Designing a minibinder against Arabidopsis ARR7

The binder covers a patch on the response regulatory domain of Arabidopsis thaliana ARR7 where helices meet a loop, and where hydrophobic side chains lie among positively charged ones. It is a 64-residue minibinder with two helices.

Target sequence: HVLAVDDSIVDRKVIERLLRISSCKVTTVESGTRALQYLGLDGGKGASNLKDLKVNLIVTDYSMPGLSGYDLLKKIKESSAFREVPVVIMSSENILPRIQECLKEGAEEFLLKPVKLADVKRIKQLIM

Starting binder sequence: NPFLDPGEREEEEERELRELNEEVIGLLFLQFLEAVRRARGEGGHSVEYYFRRFLRRVREYFRV

Structure prediction before any mutation:
């Protein structure tokens, strides 16, 4: 089960369809804040259901208003419930310092947009 | 290497990718139409400006 986070309607559709073509179950959300709510990392009563989510891979856009993909990555890796879940960052920009900071904070991989089916098939292996 | 991949699965994936590409183009075109509609009488850019932006976005999605 993959959680995909992207604020762009078109980019979100692309990653959703590529994941489905690769036979992945996917849930999409439109922001980092919504991703935290889905994972139960914003606190509250949802925490008791964290283990039932079965999220095995998180793919997030880097450039999002409000909570960025980098900010989301940090919050995921600070969580004991999800720190072991691989996180992949997507960006339309190939900025080396940005890539290095994401990898340093625990991102498993960095993908340059437009994401290709081959990229998705490769990151699918992280679930297994 | 085409000898390693099942031909039927590859053909289905190609069809699904084509459908995705068509859907993306359609979504971008609808966004172009909405931008033109919102620009009516409000000092927005010309229709040509929004159309060129639409074409650039299509090119960016399929450049690689």
């Amino acid at each position: 089960h993959v959680l995909a986070v992207d604020d762009s309607i078109v980019d979100r559709k692309v990653i959703e369809r590529l994941l489905r073509i690769s036979s992945c179950k996917v849930t999409t959300v439109e922001s980092g804040t919504r991703a935290l709510q889905y994972l139960g990392l914003d606190g509250g009563k949802g925490a008791s259901n964290l283990k039932d989510l079965k999220v095995n891979l998180i793919v997030t856009d880097y450039s999002m208003p409000g909570l960025s993909g980098y900010d989301l990555l940090k919050k995921i890796k600070e969580s004991s419930a999800f720190r072991e879940v691989p996180v992949v960052i997507m960006s339309s920009e190939n900025i080396l310092p940005r890539i290095q900071e994401c990898l340093k904070e625990g991102a498993e991989e960095f993908l340059l947009k437009p994401v290709k089916l081959a990229d998705v098939k490769r990151i699918k292996q992280l679930i297994m | 290497n085409p000898f390693l991949d099942p031909g039927e699965r590859e053909e289905e994936e190609e069809r699904e990718l084509r459908e995705l590409n068509e859907e993306v183009i359609g979504l971008l075109f609808l966004q172009f139409l909405e931008a033109v509609r919102r620009a009516r009488g409000e000092g927005g850019h010309s229709v040509e400006y929004y159309f060129r932006r639409f074409l650039r976005r299509v090119r960016e999605y399929f450049r690689v």

Binder helix 1 lies along the target from Val10 to Ile21, pairing glutamates with target Lys13, Arg17 and Lys121, while helix 2 contributes Tyr61. Each design is built on, and compared with, the best so far: the parent sequence. All structures and outcomes here are computed predictions of the interface, not measurements.

1. Phe29Tyr/Phe62Ile: keep or toss, binding-wise? Keep; predicted binding improves, and this becomes the parent sequence. Neither position 29 in helix 1 nor loop position 62 holds a steady target contact, before or after. Elsewhere, binder Leu20 gains target Lys13 and binder Leu17 loses target Leu117, which does not clearly explain the gain.

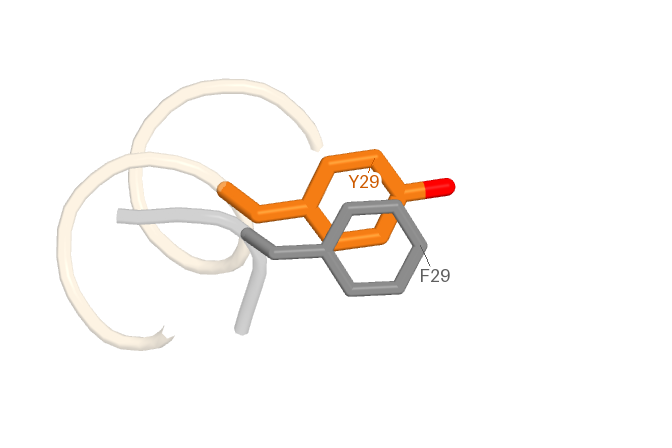
Phe29Tyr, with the old side chain gray and the new one orange; target residues, blue in close-ups, are too distant to appear. Throughout, dashed lines are the polar contacts of just the one model drawn; the text follows the consensus of the predictions, so the two can differ.

2. Should I expect Glu13Leu/Tyr61Phe/Arg63Lys to boost binding? No, expect a steep decline, with no reliable bound arrangement. Leucine cannot keep Glu13's salt bridge to target Lys121, and phenylalanine lacks Tyr61's hydroxyl, the likely hydrogen-bond partner of target Asp11. Either loss could matter; position 63 stays positive.

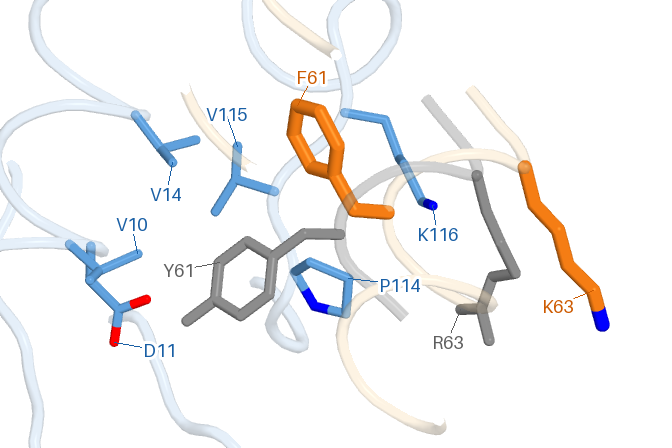
Tyr61Phe and Arg63Lys, with target Val10, Asp11, Pro114 and Lys116.

3. Is Glu16Asp/Leu20Phe/Arg63Val harmful or helpful to the complex? Neither; the prediction is roughly neutral, so the parent sequence stays. In helix 1, the shorter Asp16 keeps target Ile21 but loses the salt bridge to target Arg17, while Phe20 covers much the same surface as leucine. Val63 removes a positive charge near target Lys116 without making a lasting contact.

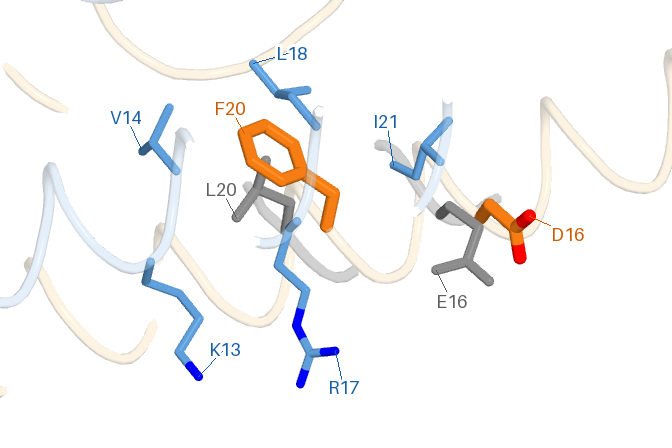
Leu20Phe and Glu16Asp, with target Val14, Arg17, Leu18 and Ile21.

4. Would you expect Glu16Ile/Arg63Ser to destabilise the complex? Yes, it is predicted to be less stable, and both mutations are dropped. Ile16 still rests against target Ile21 but cannot pair with target Arg17, and Ser63 only grazes target Lys116. Design 3 loses the same salt bridge without a net penalty, so that explanation is incomplete.

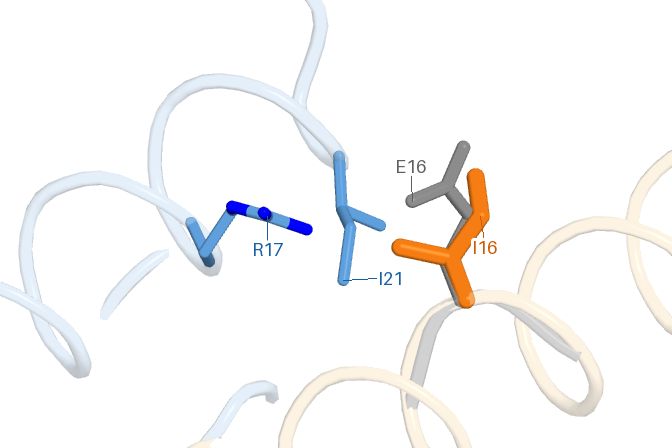
Glu16Ile, with target Arg17 and Ile21.

5. Will the target be bound less tightly after Glu60Trp/Tyr61Asn/Arg63Asp? No, about equally tightly in the model, and the parent sequence stands. Asn61 gives up tyrosine's packing and its hydrogen bond to target Asp11. Trp60 settling against target Pro114 may compensate, as may a negative charge at 63 near target Lys116.

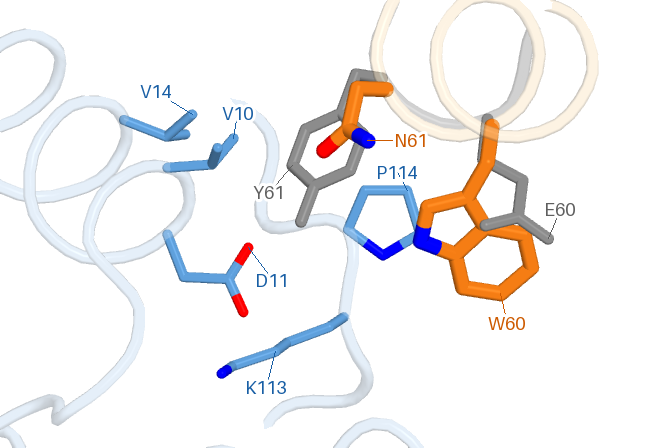
Tyr61Asn and Glu60Trp, with target Val10, Asp11 and Pro114.

6. Is binding gained or reduced with Arg9Glu/Glu19Lys/Glu42Ser? Neither; predicted binding is about unchanged, and nothing is carried forward. Helix 1 positions 9 and 42 make no steady target contact, and Glu19 loses only a glancing one with target Arg17. Binder Glu16's salt bridge also disappears, at no apparent cost.

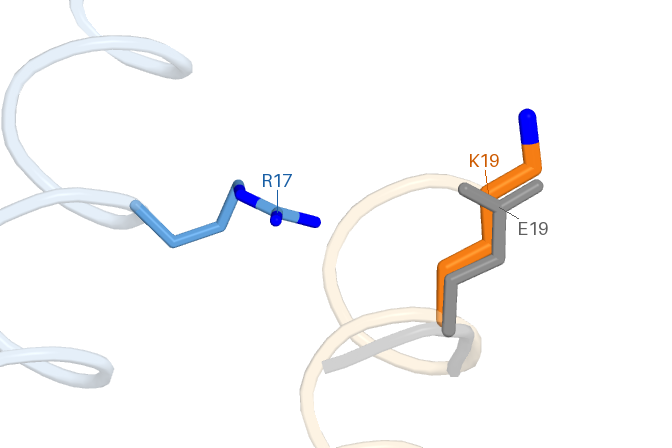
Glu19Lys, with target Arg17.

7. Glu23Trp/Arg63Trp: keep or toss? Toss; predicted binding worsens sharply, and the binder cannot be placed with confidence. In helix 1, Glu23 forms salt bridges with target Lys13 and Arg17, which tryptophan cannot replace. That loss is a plausible cause, though added bulk at loop position 63 may contribute.

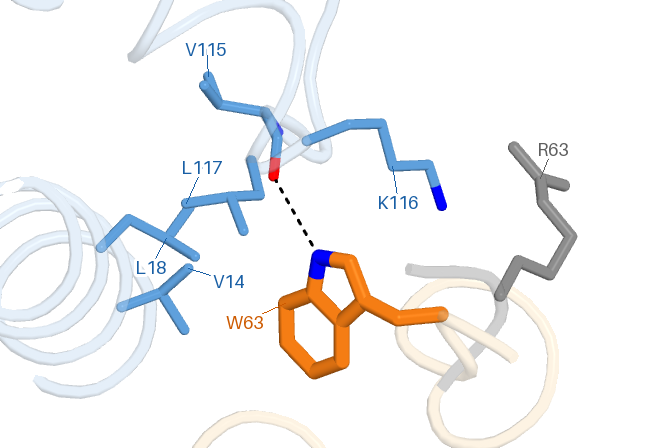
Arg63Trp, with target Leu18, Val115, Lys116 and Leu117.

8. Should I expect Gln31Met/Glu60Phe to boost binding? No, expect little change, so the parent sequence remains. Met31 skims target Val10, as glutamine does. Phe60 in helix 2 lies against target Lys113 and Pro114, but binder Glu13, Leu20 and Leu27 each lose some packing, perhaps cancelling the benefit.

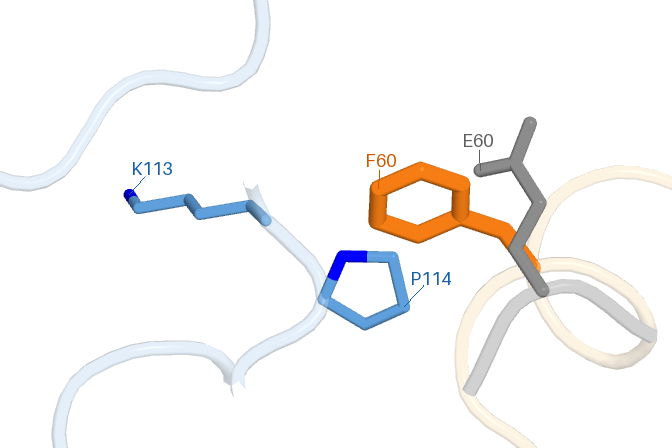
Glu60Phe, with target Lys113 and Pro114.

9. Is Glu16Phe/Leu27Met/Glu60Arg harmful or helpful? Harmful, by prediction, and the design is set aside. Phe16 trades a salt bridge for packing against target Arg17, Leu18 and Ile21, while binder Glu13 and Leu17 lose their hold on that isoleucine. Met27 loses leucine's contact with target Ile9, and Arg60 only brushes the target. Disturbed packing along helix 1 may be responsible.

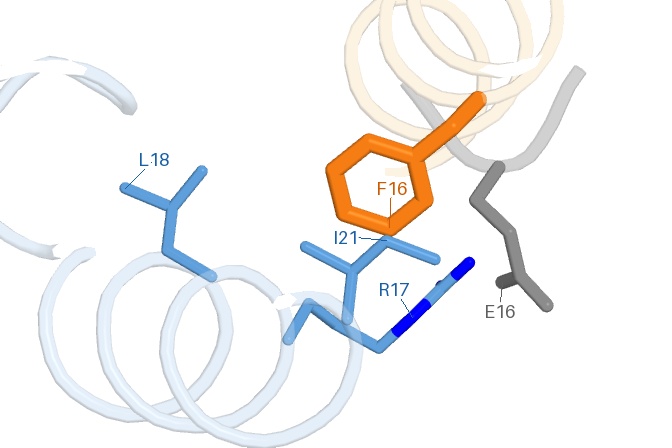
Glu16Phe, with target Arg17, Leu18 and Ile21.

10. Would you expect Gly26Tyr/Arg63Gln to destabilise the complex? No, it is predicted to be far more stable, and this becomes the parent sequence. Arg63 holds a positive charge near target Lys116. Neutral Gln63 instead nestles against target Leu18 and Lys116, hydrogen bonding to the backbone of target Val115 and Leu117. Binder Ile62 adds a backbone hydrogen bond to target Lys116, and helix 1 gains packing on target Leu117 while losing some elsewhere. Glutamine, whose amide can both donate and accept hydrogen bonds, looks the likelier contributor because position 26 makes no steady contact, but neither mutation is tested alone.

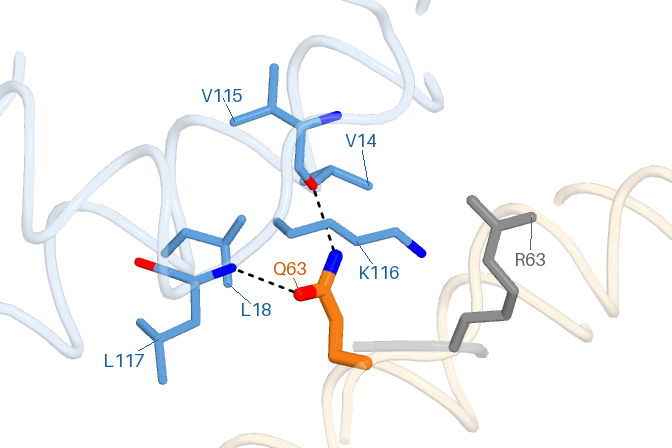
Arg63Gln, with the old binder laid onto the new pose beside target Leu18, Val115, Lys116 and Leu117.

11. Will the target be bound less tightly after Glu12Leu/Arg59Lys? No, modelled binding is about equally tight, and the parent sequence is retained. Neither position 12 in helix 1 nor 59 in helix 2 engages the target steadily with either side chain.

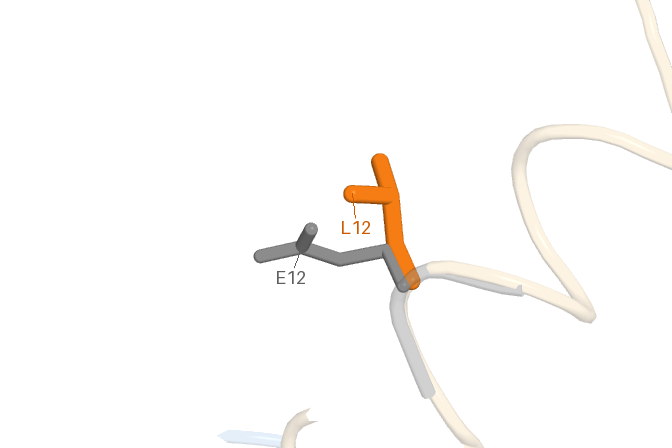
Glu12Leu, with no target residue near enough to draw.

12. Is binding gained or reduced with Glu13Asp/Leu17Phe? Greatly reduced in the prediction, so both are discarded. Asp13 keeps the charge but loses the salt bridge to target Lys121 and the packing on target Leu117, suggesting that reach matters. Phe17 retains leucine's contacts with target Ile21 and Leu117, although its bulk could share the blame.

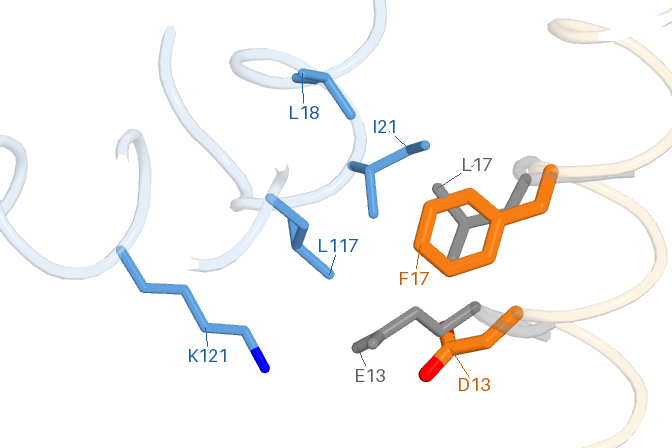
Leu17Phe and Glu13Asp, with target Ile21, Leu117 and Lys121.

13. Glu13Arg/Glu19Asp/Tyr61Leu: keep or toss? Toss; computed binding is far worse, and no dependable pose emerges. Arg13 would bring a like charge toward target Lys121, Asp19 shortens a side chain paired with target Arg17, and Leu61 lacks tyrosine's ring and hydroxyl. Any of these could contribute.

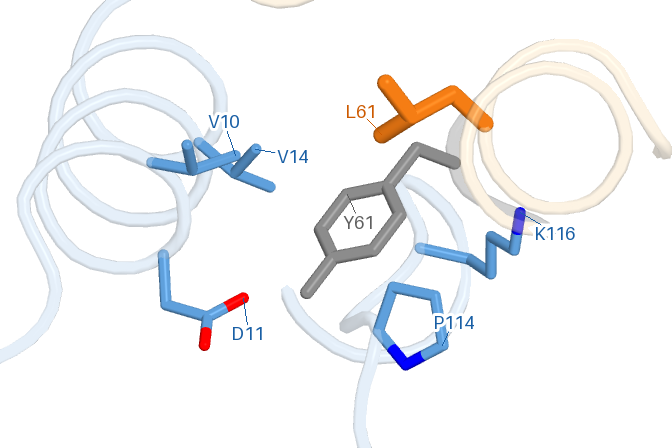
Tyr61Leu, laid onto the earlier design's pose beside target Val10, Asp11, Val14 and Pro114.

14. Should I expect Glu16Tyr/Gln31Ile/Tyr61Val to boost binding? No, expect a large decline, with the binder's placement uncertain; the parent sequence stays. Valine probably cannot fill Tyr61's place against target Val10, Asp11, Val14 and Pro114, and unlike design 5, there is no Trp60 that might compensate. Tyr16 also removes a charge beside target Arg17, while Gln31 has little contact to lose.

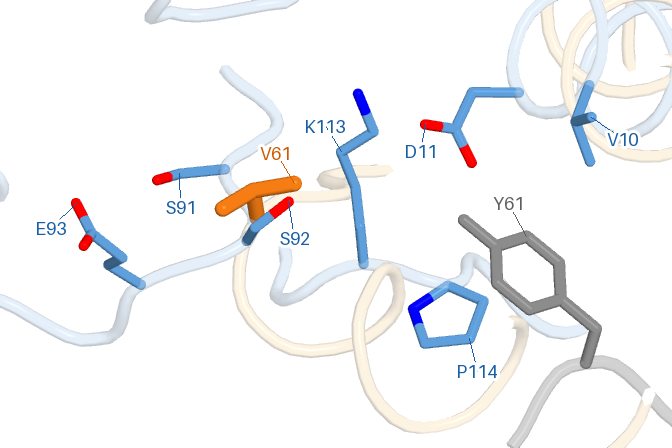
Tyr61Val, laid onto the earlier design's pose beside target Val10, Asp11 and Pro114.

15. Is Glu14Arg/Glu42Asn/Ile62Met harmful or helpful? Helpful, by prediction, and all three enter the parent sequence. Helix 1 positions 14 and 42 have no steady target contact, and Met62 keeps the backbone hydrogen bond to target Lys116. Binder Glu16 even loses its salt bridge to target Arg17, so the contacts do not explain the improvement.

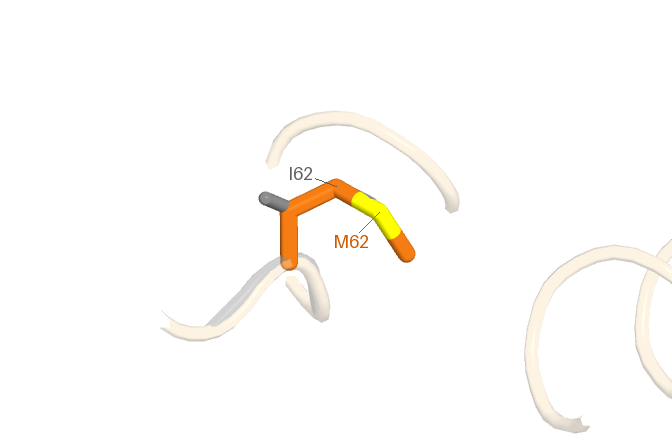
Ile62Met, with no target residue close enough to show.

16. Would you expect Glu16Leu/Leu28Ala to destabilise the complex? Yes, the modelled complex is far less stable, and the pair is rejected. Leu16 touches target Ile21 just as glutamate does, but the small Ala28 in helix 1 no longer reaches target Val10. That lost hydrophobic contact is a plausible cause, though the charge removed at 16 may also count.

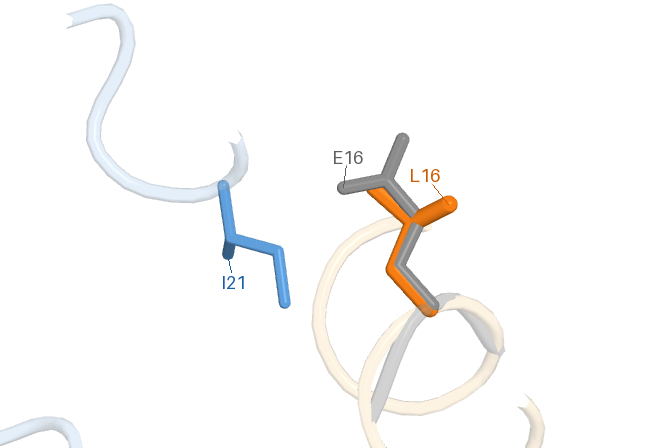
Glu16Leu, with target Ile21.

17. Will the target be bound less tightly after Glu16Lys/Leu17Lys/Glu23Tyr? Yes, far less tightly by prediction, with no trustworthy pose, so the parent sequence stands. The lysines add positive charge facing an already positive surface, and one replaces Leu17's hydrophobic contact with target Ile21 and Leu117. Tyr23 cannot form the salt bridges to target Lys13 and Arg17. These effects cannot be separated.

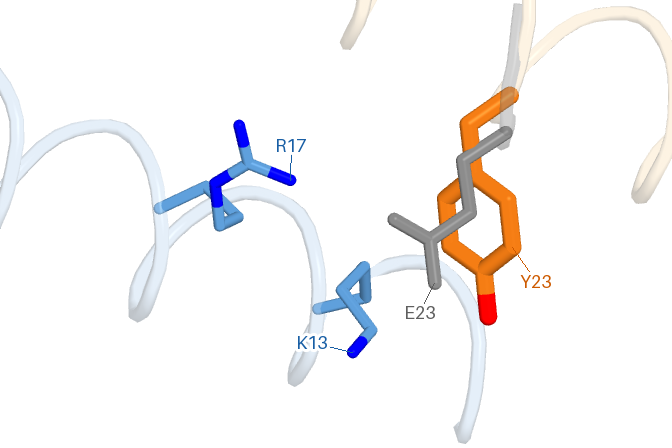
Glu23Tyr, laid onto the earlier design's pose beside target Lys13 and Arg17.

The best overall is design 15, carrying Glu14Arg/Gly26Tyr/Phe29Tyr/Glu42Asn/Phe62Met/Arg63Gln relative to the start. Its predicted binding is far better than the starting binder's, and its interface is modelled with confidence.

Final binder sequence: NPFLDPGEREEEERRELRELNEEVIYLLYLQFLEAVRRARGNGGHSVEYYFRRFLRRVREYMQV

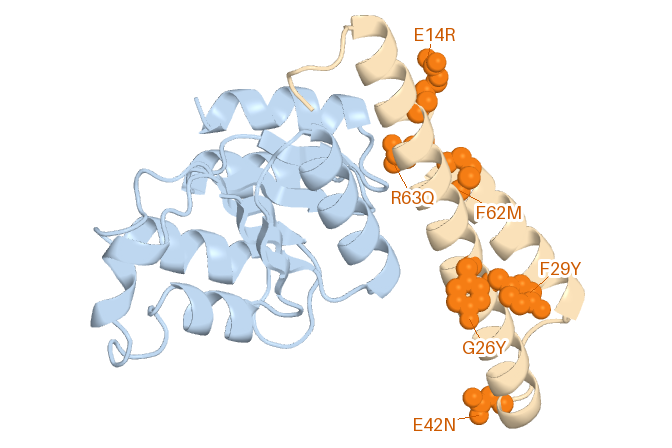
The final complex, with the target pale blue, the binder pale orange and side chains that differ from the start as orange spheres.

Against this target, the predictions favor a first helix that combines acidic and hydrophobic side chains. Glutamates at binder positions 13, 19 and 23 meet the target's positive charges, and every design replacing Glu13 or Glu23 fares far worse, though always alongside other mutations. Leucines at 17, 20, 27 and 28 cover target Ile9, Val10, Leu18, Ile21 and Leu117, with phenylalanine apparently tolerated at 20. Position 16 seems best left acidic, even without its salt bridge.

Near the binder's C-terminus, the predictions favor Tyr61 for packing and a hydrogen bond to target Asp11, backbone hydrogen bonds from 60 and 62 to target Lys116, and a neutral, polar Gln63 against the target backbone. They argue against shortening Glu13, trimming Leu28, swapping Tyr61 for a purely hydrophobic residue, or placing positive charge at binder positions 13, 16, 17 or 63.